# Editing a minibinder against a Paracoccaceae thioesterase

A protein surface where helices, loops and a strand meet poses a mixed chemical problem. A binder has to cover nonpolar side chains while leaving nearby polar groups with either water or a hydrogen-bond partner. The target here was such a surface on a thioesterase from a Paracoccaceae bacterium, and the binder was a 65-residue minibinder. All structures and binding outcomes below were computed, and none was measured.

Target sequence: MNDASMILDLDAIRHLTGLETMQAIVDGSLPPAPIATTMNFWMVSVGDGEAVFEGAPGPAFRNPTGAIHGGWYGAIMDSVLGVAVHTKMGAGQAYTTLEYKVNITRAIPVGMQVRAIGTTSHVGRSTAVAEAKLIGVEDGRLYATASTTCMVFAPNP

Starting binder sequence: SKLSPAEKKFVKDNPQIFQILNAHGAKDKAEAERVLRDHAERHGLITDEQLERGASLAEKYLAQQ

The predicted pose of the binder on its target:
């Protein structure tokens, strides 16, 4: 029986910057977060304070009325916001989400491919802020906006 | 053996497929097909062409990771 997912070996990667770690996920030398494959979204690219995910919510992610559940938007948007912040972290430097907010502006049709684009707007010694938009890949329309505030920790010696 | 330039482009153009393979692993083409098909049945959005080409490259791709 195959393990359905792997988590990062923190000891093996502590020498990598956050950007190097995220780029390794894009390149395939490190596994994606388990939530991503479970919910059908994936990291497309990263840069300095930037991240792009794509995804397509299938029928399993519907709410009782048949619309895509707000939690699916939340998962991909939290992921793109967090990865954008992560790219700004130094080797061994941790961060954690304090809050994020998603504004759903349009219902995603079941199975439609969307793109989440996240960028940092502030990265200081103790806090980071990022913003993101969710766009339809084929139609270019806005489906959500989001923002996050993260706590940043000093690297351990 | 290494991936050809065309195979590398397919990997780059299909991150969903190869991130699924990275997460689950596969020892051979048959296992890769099962992994990708199971995902497609749950979520959709994997074409038969993506499934076949991804599964065919799985061993070579995973060996280089």
């Amino acid at each position: 029986m195959n393990d359905a997912s792997m988590i990062l070996d923190l000891d093996a990667i502590r020498h990598l910057t956050g950007l190097e770690t995220m780029q390794a996920i894009v390149d395939g030398s490190l596994p994606p977060a388990p939530i991503a494959t479970t919910m059908n979204f994936w990291m497309v690219s990263v840069g300095d304070g930037e991240a792009v995910f794509e995804g397509a919510p299938g029928p399993a992610f519907r709410n009782p009325t048949g619309a895509i559940h707000g939690g699916w938007y939340g998962a991909i948007m939290d992921s793109v916001l967090g990865v954008a912040v992560h790219t700004k972290m130094g080797a061994g430097q941790a961060y954690t989400t304090l809050e994020y907010k998603v504004n759903i502006t349009r219902a995603i049709p079941v199975g439609m491919q969307v793109r989440a684009i996240g960028t940092t707007s502030h990265v200081g010694r103790s806090t980071a802020v990022a913003e993101a938009k969710l766009i339809g890949v084929e139609d270019g329309r806005l489906y959500a906006t989001a923002s996050t505030t993260c706590m940043v920790f000093a690297p351990n010696p | 053996s290494k991936l050809s330039p065309a195979e590398k482009k397919f990997v780059k153009d299909n991150p969903q497929i190869f991130q699924i393979l990275n997460a689950h692993g596969a020892k051979d083409k048959a296992e890769a097909e099962r992994v990708l098909r199971d995902h497609a049945e749950r979520h959709g959005l994997i074409t038969d062409e993506q499934l076949e080409r991804g599964a065919s490259l799985a061993e070579k791709y995973l060996a280089q990771q």

The starting design had no reliably predicted placement on the target. Each candidate was made from the running best and compared with it. Residues belong to the binder unless identified as the target's.

## 1. Q16->F + N22->S + H24->Y

Predicted affinity was lower with Q16->F + N22->S + H24->Y. These edits in helix 2 replaced an amide with an aromatic ring, shortened another polar side chain and exchanged an imidazole for a phenol. Neither design docked convincingly, so no contacts could explain the difference.

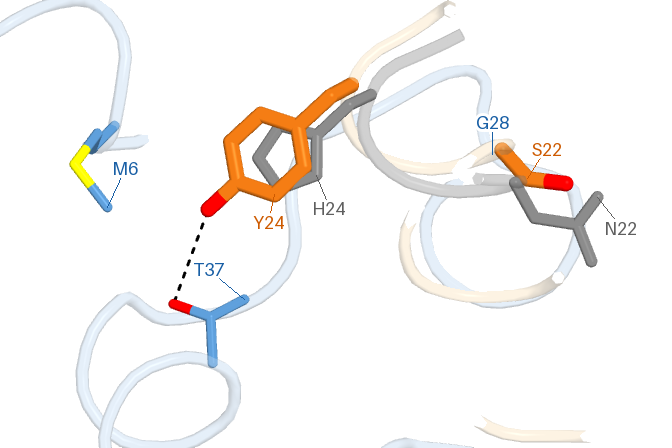
H24->Y and N22->S near target M6, G28 and T37, with the old binder overlaid on the new pose (old side chains gray, new orange, target residues blue). Dashes in these pictures mark polar contacts in a single prediction; some don't hold up in repeat predictions, and the text doesn't count them.

## 2. R42->L

R42->L was predicted to impair binding. It traded a positive charge in helix 3 for a branched hydrocarbon. The binder's placement remained uncertain, leaving the cause unknown.

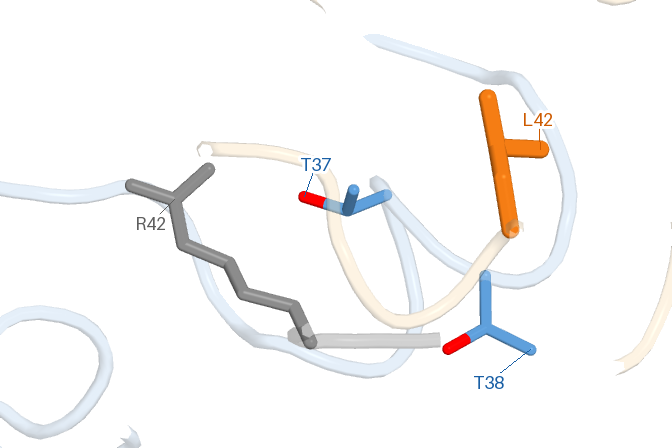
R42->L near target T37 and T38, with the old binder overlaid on the new pose.

## 3. H39->Y

H39->Y gave a predicted loss. Tyrosine offered helix 3 a larger ring and a hydroxyl with longer reach, but no dependable interface emerged. The starting design remained the running best.

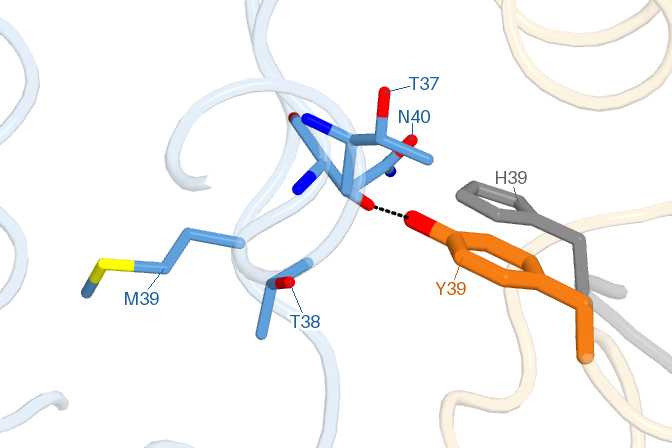
H39->Y beside target T37, T38, M39 and N40.

## 4. F18->P + H39->Y

F18->P + H39->Y was predicted to stabilize the complex, and it became the running best. The binder now had a well-defined pose. Y39 lay against target T37 and N40 and hydrogen-bonded to the latter, while P18 in helix 2 only grazed target G28.

Since the tyrosine alone had brought a predicted loss, the proline made the difference in this background. Its ring restricts the backbone, so it may have acted by reshaping helix 2, though removal of the bulky phenylalanine could also have mattered.

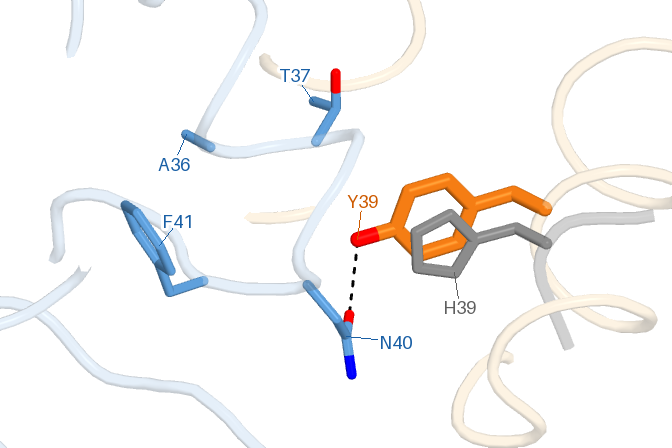
H39->Y beside target A36, T37, N40 and F41.

## 5. A23->E

Predicted affinity fell sharply with A23->E. In helix 2, A23 had rested on target P32 and shared a backbone-to-backbone hydrogen bond with target M6. With glutamate, the pose became unreliable. So close an approach probably left little room for a longer side chain, or for water around its charge.

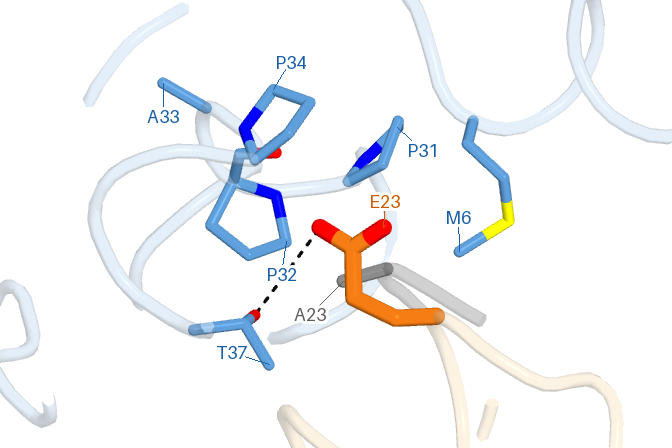
A23->E among target M6, P31, P32, A33, P34 and T37.

## 6. H24->F

H24->F produced a predicted gain and was carried forward. The histidine in helix 2 had only brushed target A4, M6 and T37, whereas phenylalanine packed against target M1, D3, A4 and T37. A larger, nonpolar ring plausibly covered this patch better, enough to offset the loss of the backbone hydrogen bond between A23 and target M6.

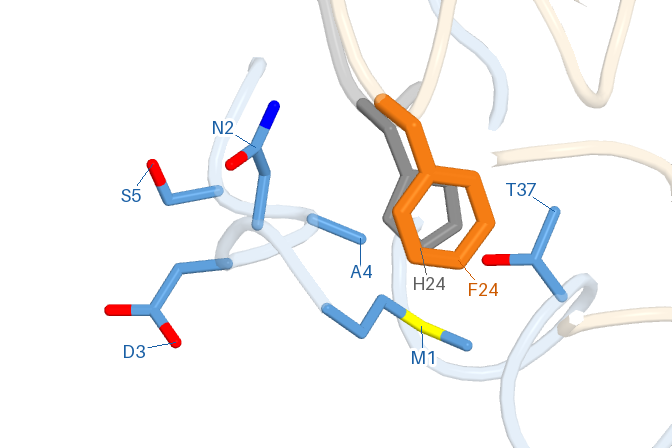
H24->F beside target M1 through S5 and T37.

## 7. F24->W + R34->Y + R42->H

F24->W + R34->Y + R42->H was predicted to destabilize the complex severely, and the binder lost its defined placement. F24 had been seated between the target's N-terminus and target T37, while both helix 3 arginines had only skimmed target M1. Tryptophan may have been too bulky, but the three edits could not be separated.

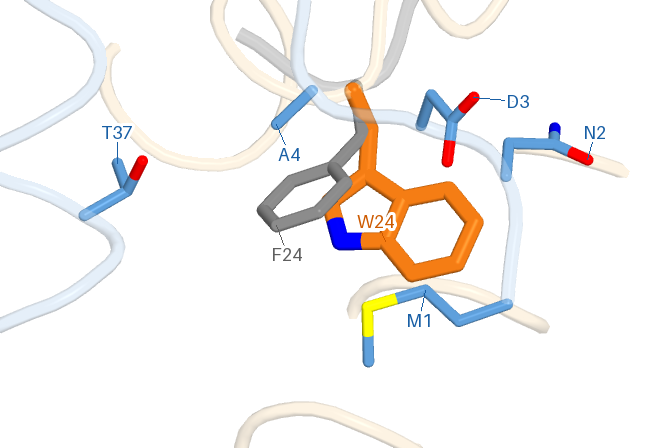
F24->W, overlaid on the earlier pose, near target M1 through A4 and T37.

## 8. L45->F

L45->F caused a large predicted loss. Leucine, in the loop after helix 3, had packed against target A56, and with phenylalanine no credible pose remained. The rigid ring may not have suited the loop's position in this particular design.

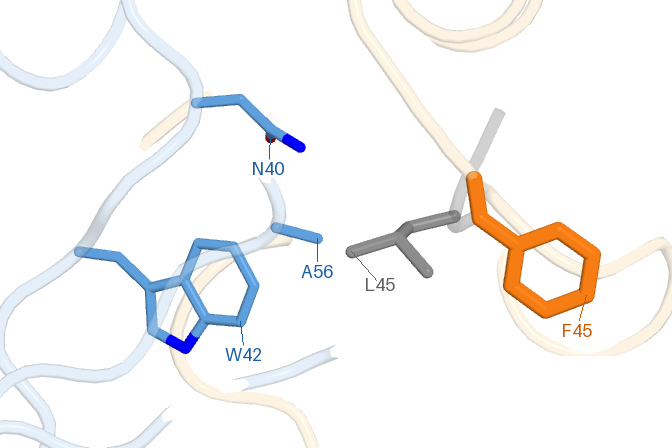
L45->F near target N40, W42 and A56.

## 9. A23->S + R34->F + Q65->E

Predicted affinity was much lower with A23->S + R34->F + Q65->E, and the docking became uncertain. A23 had sat against target P32 and T37. R34 had made only glancing contact with target M1, as had the C-terminal Q65 with target G28 and S29. A hydroxyl in alanine's snug position was a possible cause, although the added ring or negative charge could also have contributed.

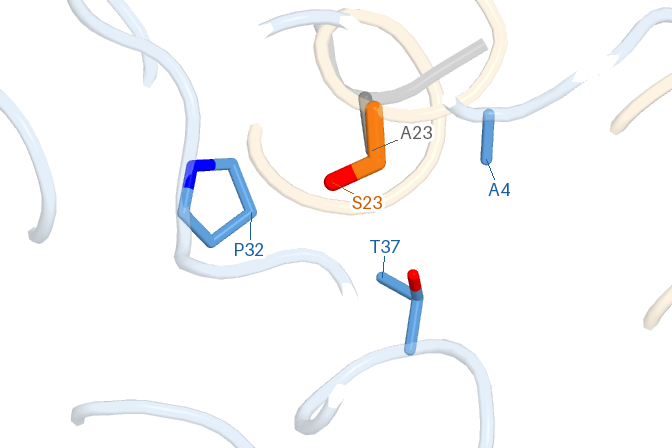
A23->S, overlaid on the earlier pose, near target A4, P32 and T37.

## 10. Y39->H

The reversion Y39->H was predicted to impair binding. Histidine kept the packing on target T37 and the hydrogen bond to target N40, but lost the packing on that asparagine and the bond to the threonine's backbone. New packing between P15 and target W42 did not compensate. Tyrosine's reach therefore seemed useful once the rest of the binder supported this pose, a condition absent in candidate 3.

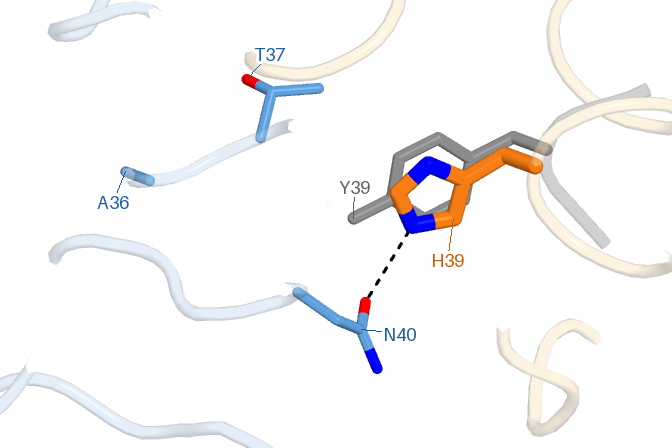
Y39->H beside target A36, T37 and N40.

## 11. P15->L + P18->Q

With P15->L + P18->Q, predicted affinity fell steeply and no trustworthy pose survived. Both helix 2 prolines had touched the target only lightly, P15 at target V26, W42, M43 and V44, and P18 at target D27 and G28. Such slight contacts hardly explained the result, suggesting that one or both prolines helped shape the backbone.

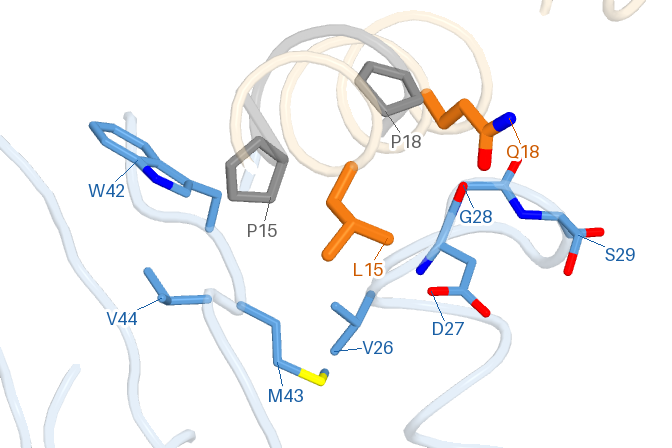
P15->L and P18->Q, overlaid on the earlier pose, near target V26 through S29 and W42 through V44.

## 12. Y61->L

Y61->L was predicted to improve binding and joined the running best. The tyrosine in helix 4 had hydrogen-bonded to the backbone of target D27 and packed on target G28, whereas leucine merely brushed target D27. F24 also lost its packing on target M1, and L45 on target A56. The contacts did not explain the gain, though leucine's preference for helices may have helped the fold.

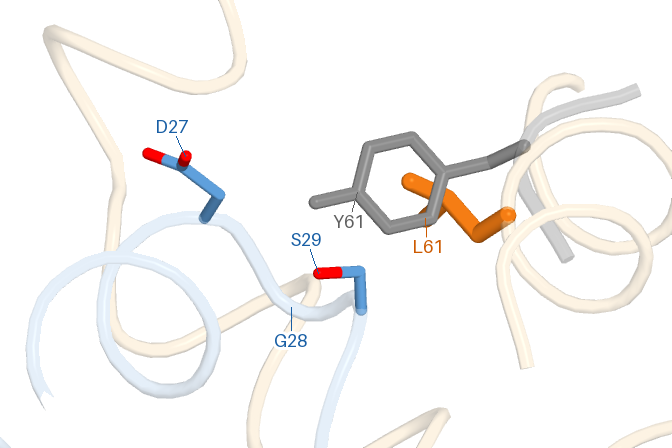
Y61->L beside target D27, G28 and S29.

## 13. L45->F

Applied to the new running best, L45->F lowered predicted affinity. This time the pose held, and the ring packed on target N40 and A56, where leucine had only grazed target N40, A56 and G111. Closer contact thus brought no predicted benefit, perhaps because accommodating the ring strained the loop in this background.

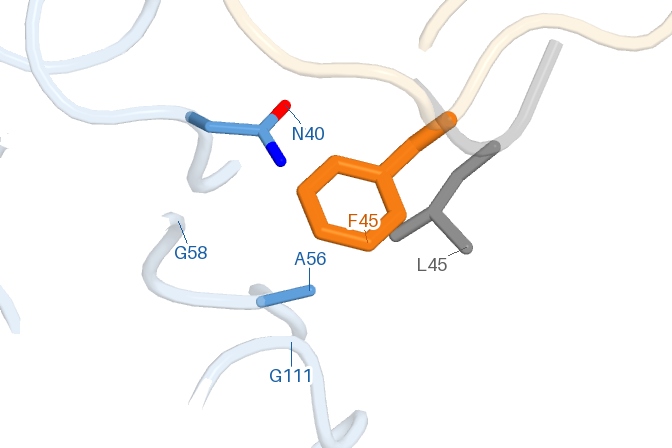
L45->F near target N40, A56, G58 and G111.

## 14. Q19->N + I20->V + A23->V

Q19->N + I20->V + A23->V gave a large predicted loss and left the binder without a settled position. In helix 2, Q19 had packed on target I25 and P32 and hydrogen-bonded to the backbones of target V26 and M43. I20 had just reached target T37, and A23 had packed on target P32 and T37.

Asparagine may have been too short to bridge those backbones, and branched valine may have crowded position 23. The trimming of I20 could not be assessed separately.

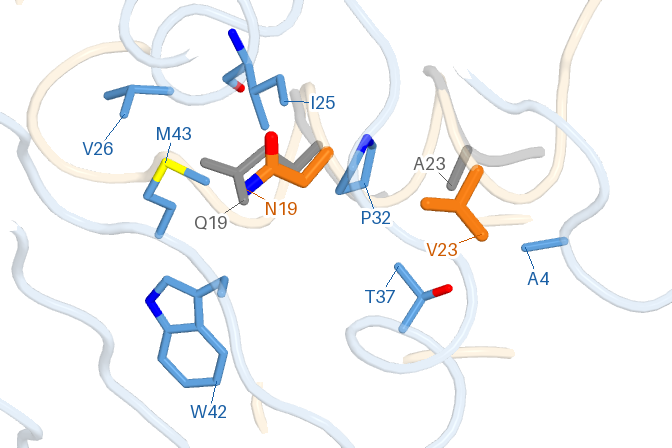
A23->V and Q19->N, overlaid on the earlier pose, near target I25, V26, P32, T37, W42 and M43.

## 15. N22->T + R42->Q + Q50->K

Predicted affinity rose with N22->T + R42->Q + Q50->K, and all three edits were retained. Like asparagine, T22 hydrogen-bonded to the backbone of target G28 and packed on target G28, L30 and P31. Its hydroxyl and methyl suited a loop offering both polar backbone and nonpolar surface. Position 42, and position 50 in helix 4, had no persistent target contact before or after.

Elsewhere, F24 regained its packing on target M1, L45 regained target A56, and Q64 hydrogen-bonded to the backbone of target D27. The binder may have seated better overall, but no single edit could be credited.

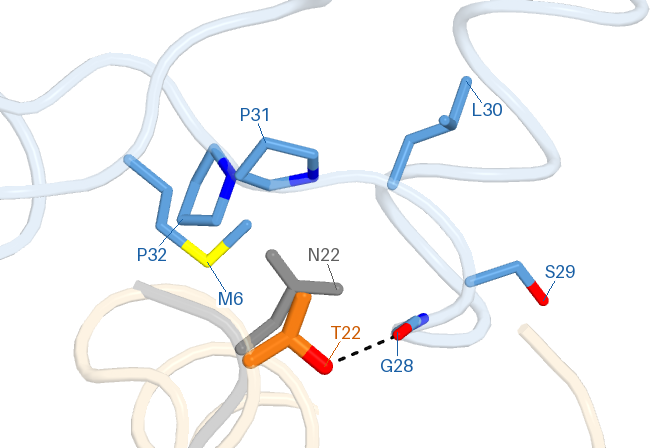
N22->T beside target M6 and G28 through P32.

## 16. D38->E + A40->K + L45->F

D38->E + A40->K + L45->F was predicted to stabilize the complex and became the running best. L45 had by now packed on target W42 and A56, and F45 kept both while extending to target Q113. In helix 3, D38 had skimmed target M1, but E38, A40 and K40 made no lasting target contact. Q64 lost its bond to target D27.

Unlike in candidates 8 and 13, the ring lay against target W42, a plausible aromatic partner. The accompanying or earlier edits may have positioned the loop for this, but the phenylalanine's own contribution was not isolated.

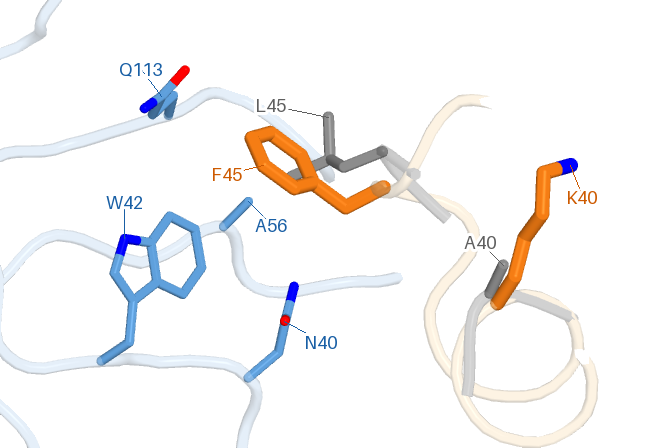
L45->F and A40->K near target N40, W42, A56 and Q113.

## What the target wants from a binder

Candidate 16 was the overall best, with a confidently modelled interface and much higher predicted affinity than the start.

Final binder sequence: SKLSPAEKKFVKDNPQIPQILTAFGAKDKAEAERVLREYKEQHGFITDEKLERGASLAEKLLAQQ

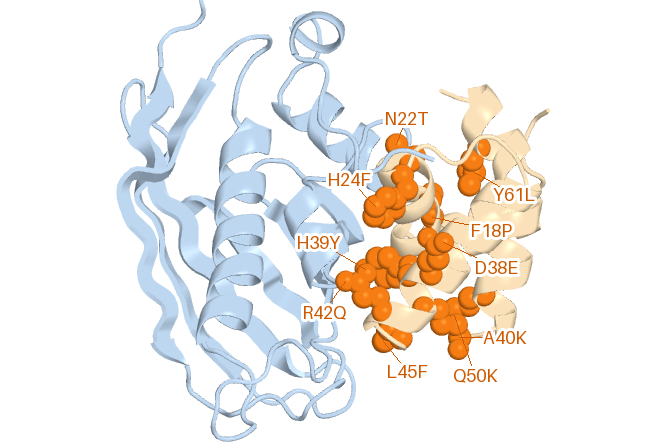
The whole final complex, with the target pale blue, the binder pale orange and side chains that differ from the start as orange spheres.

The predictions favored a helix 2 that met exposed target backbone with neutral polar side chains. Q19 hydrogen-bonded to the backbones of target I25, V26 and M43, and T22 to that of target G28. Q16 bonded to target N40 and packed on target W42, while P15 rested on target V44. Position 23 appeared to need a small nonpolar residue, with alanine lying on target P32 and again sharing a backbone bond with target M6. Beside it, phenylalanine suited position 24, against target S5 and T37.

On helix 3, the favored rings could both pack and hydrogen-bond. Y39 and H43 each bonded to the backbone of target T37 and packed on target N40, with H43 also reaching target F61. F45 covered target W42, A56 and Q113, and Q65 bonded to the backbone of target G28. Away from the main contacts, the predictions favored proline at 18 and leucine at 61.

The clearest changes to avoid were glutamate at 23, a return to histidine at 39, and phenylalanine at 45 in backgrounds where it did not pack on target W42. Serine or valine at 23, asparagine at 19, tryptophan at 24 and replacement of the helix 2 prolines were also suspect, although their predicted losses arose only in combined edits.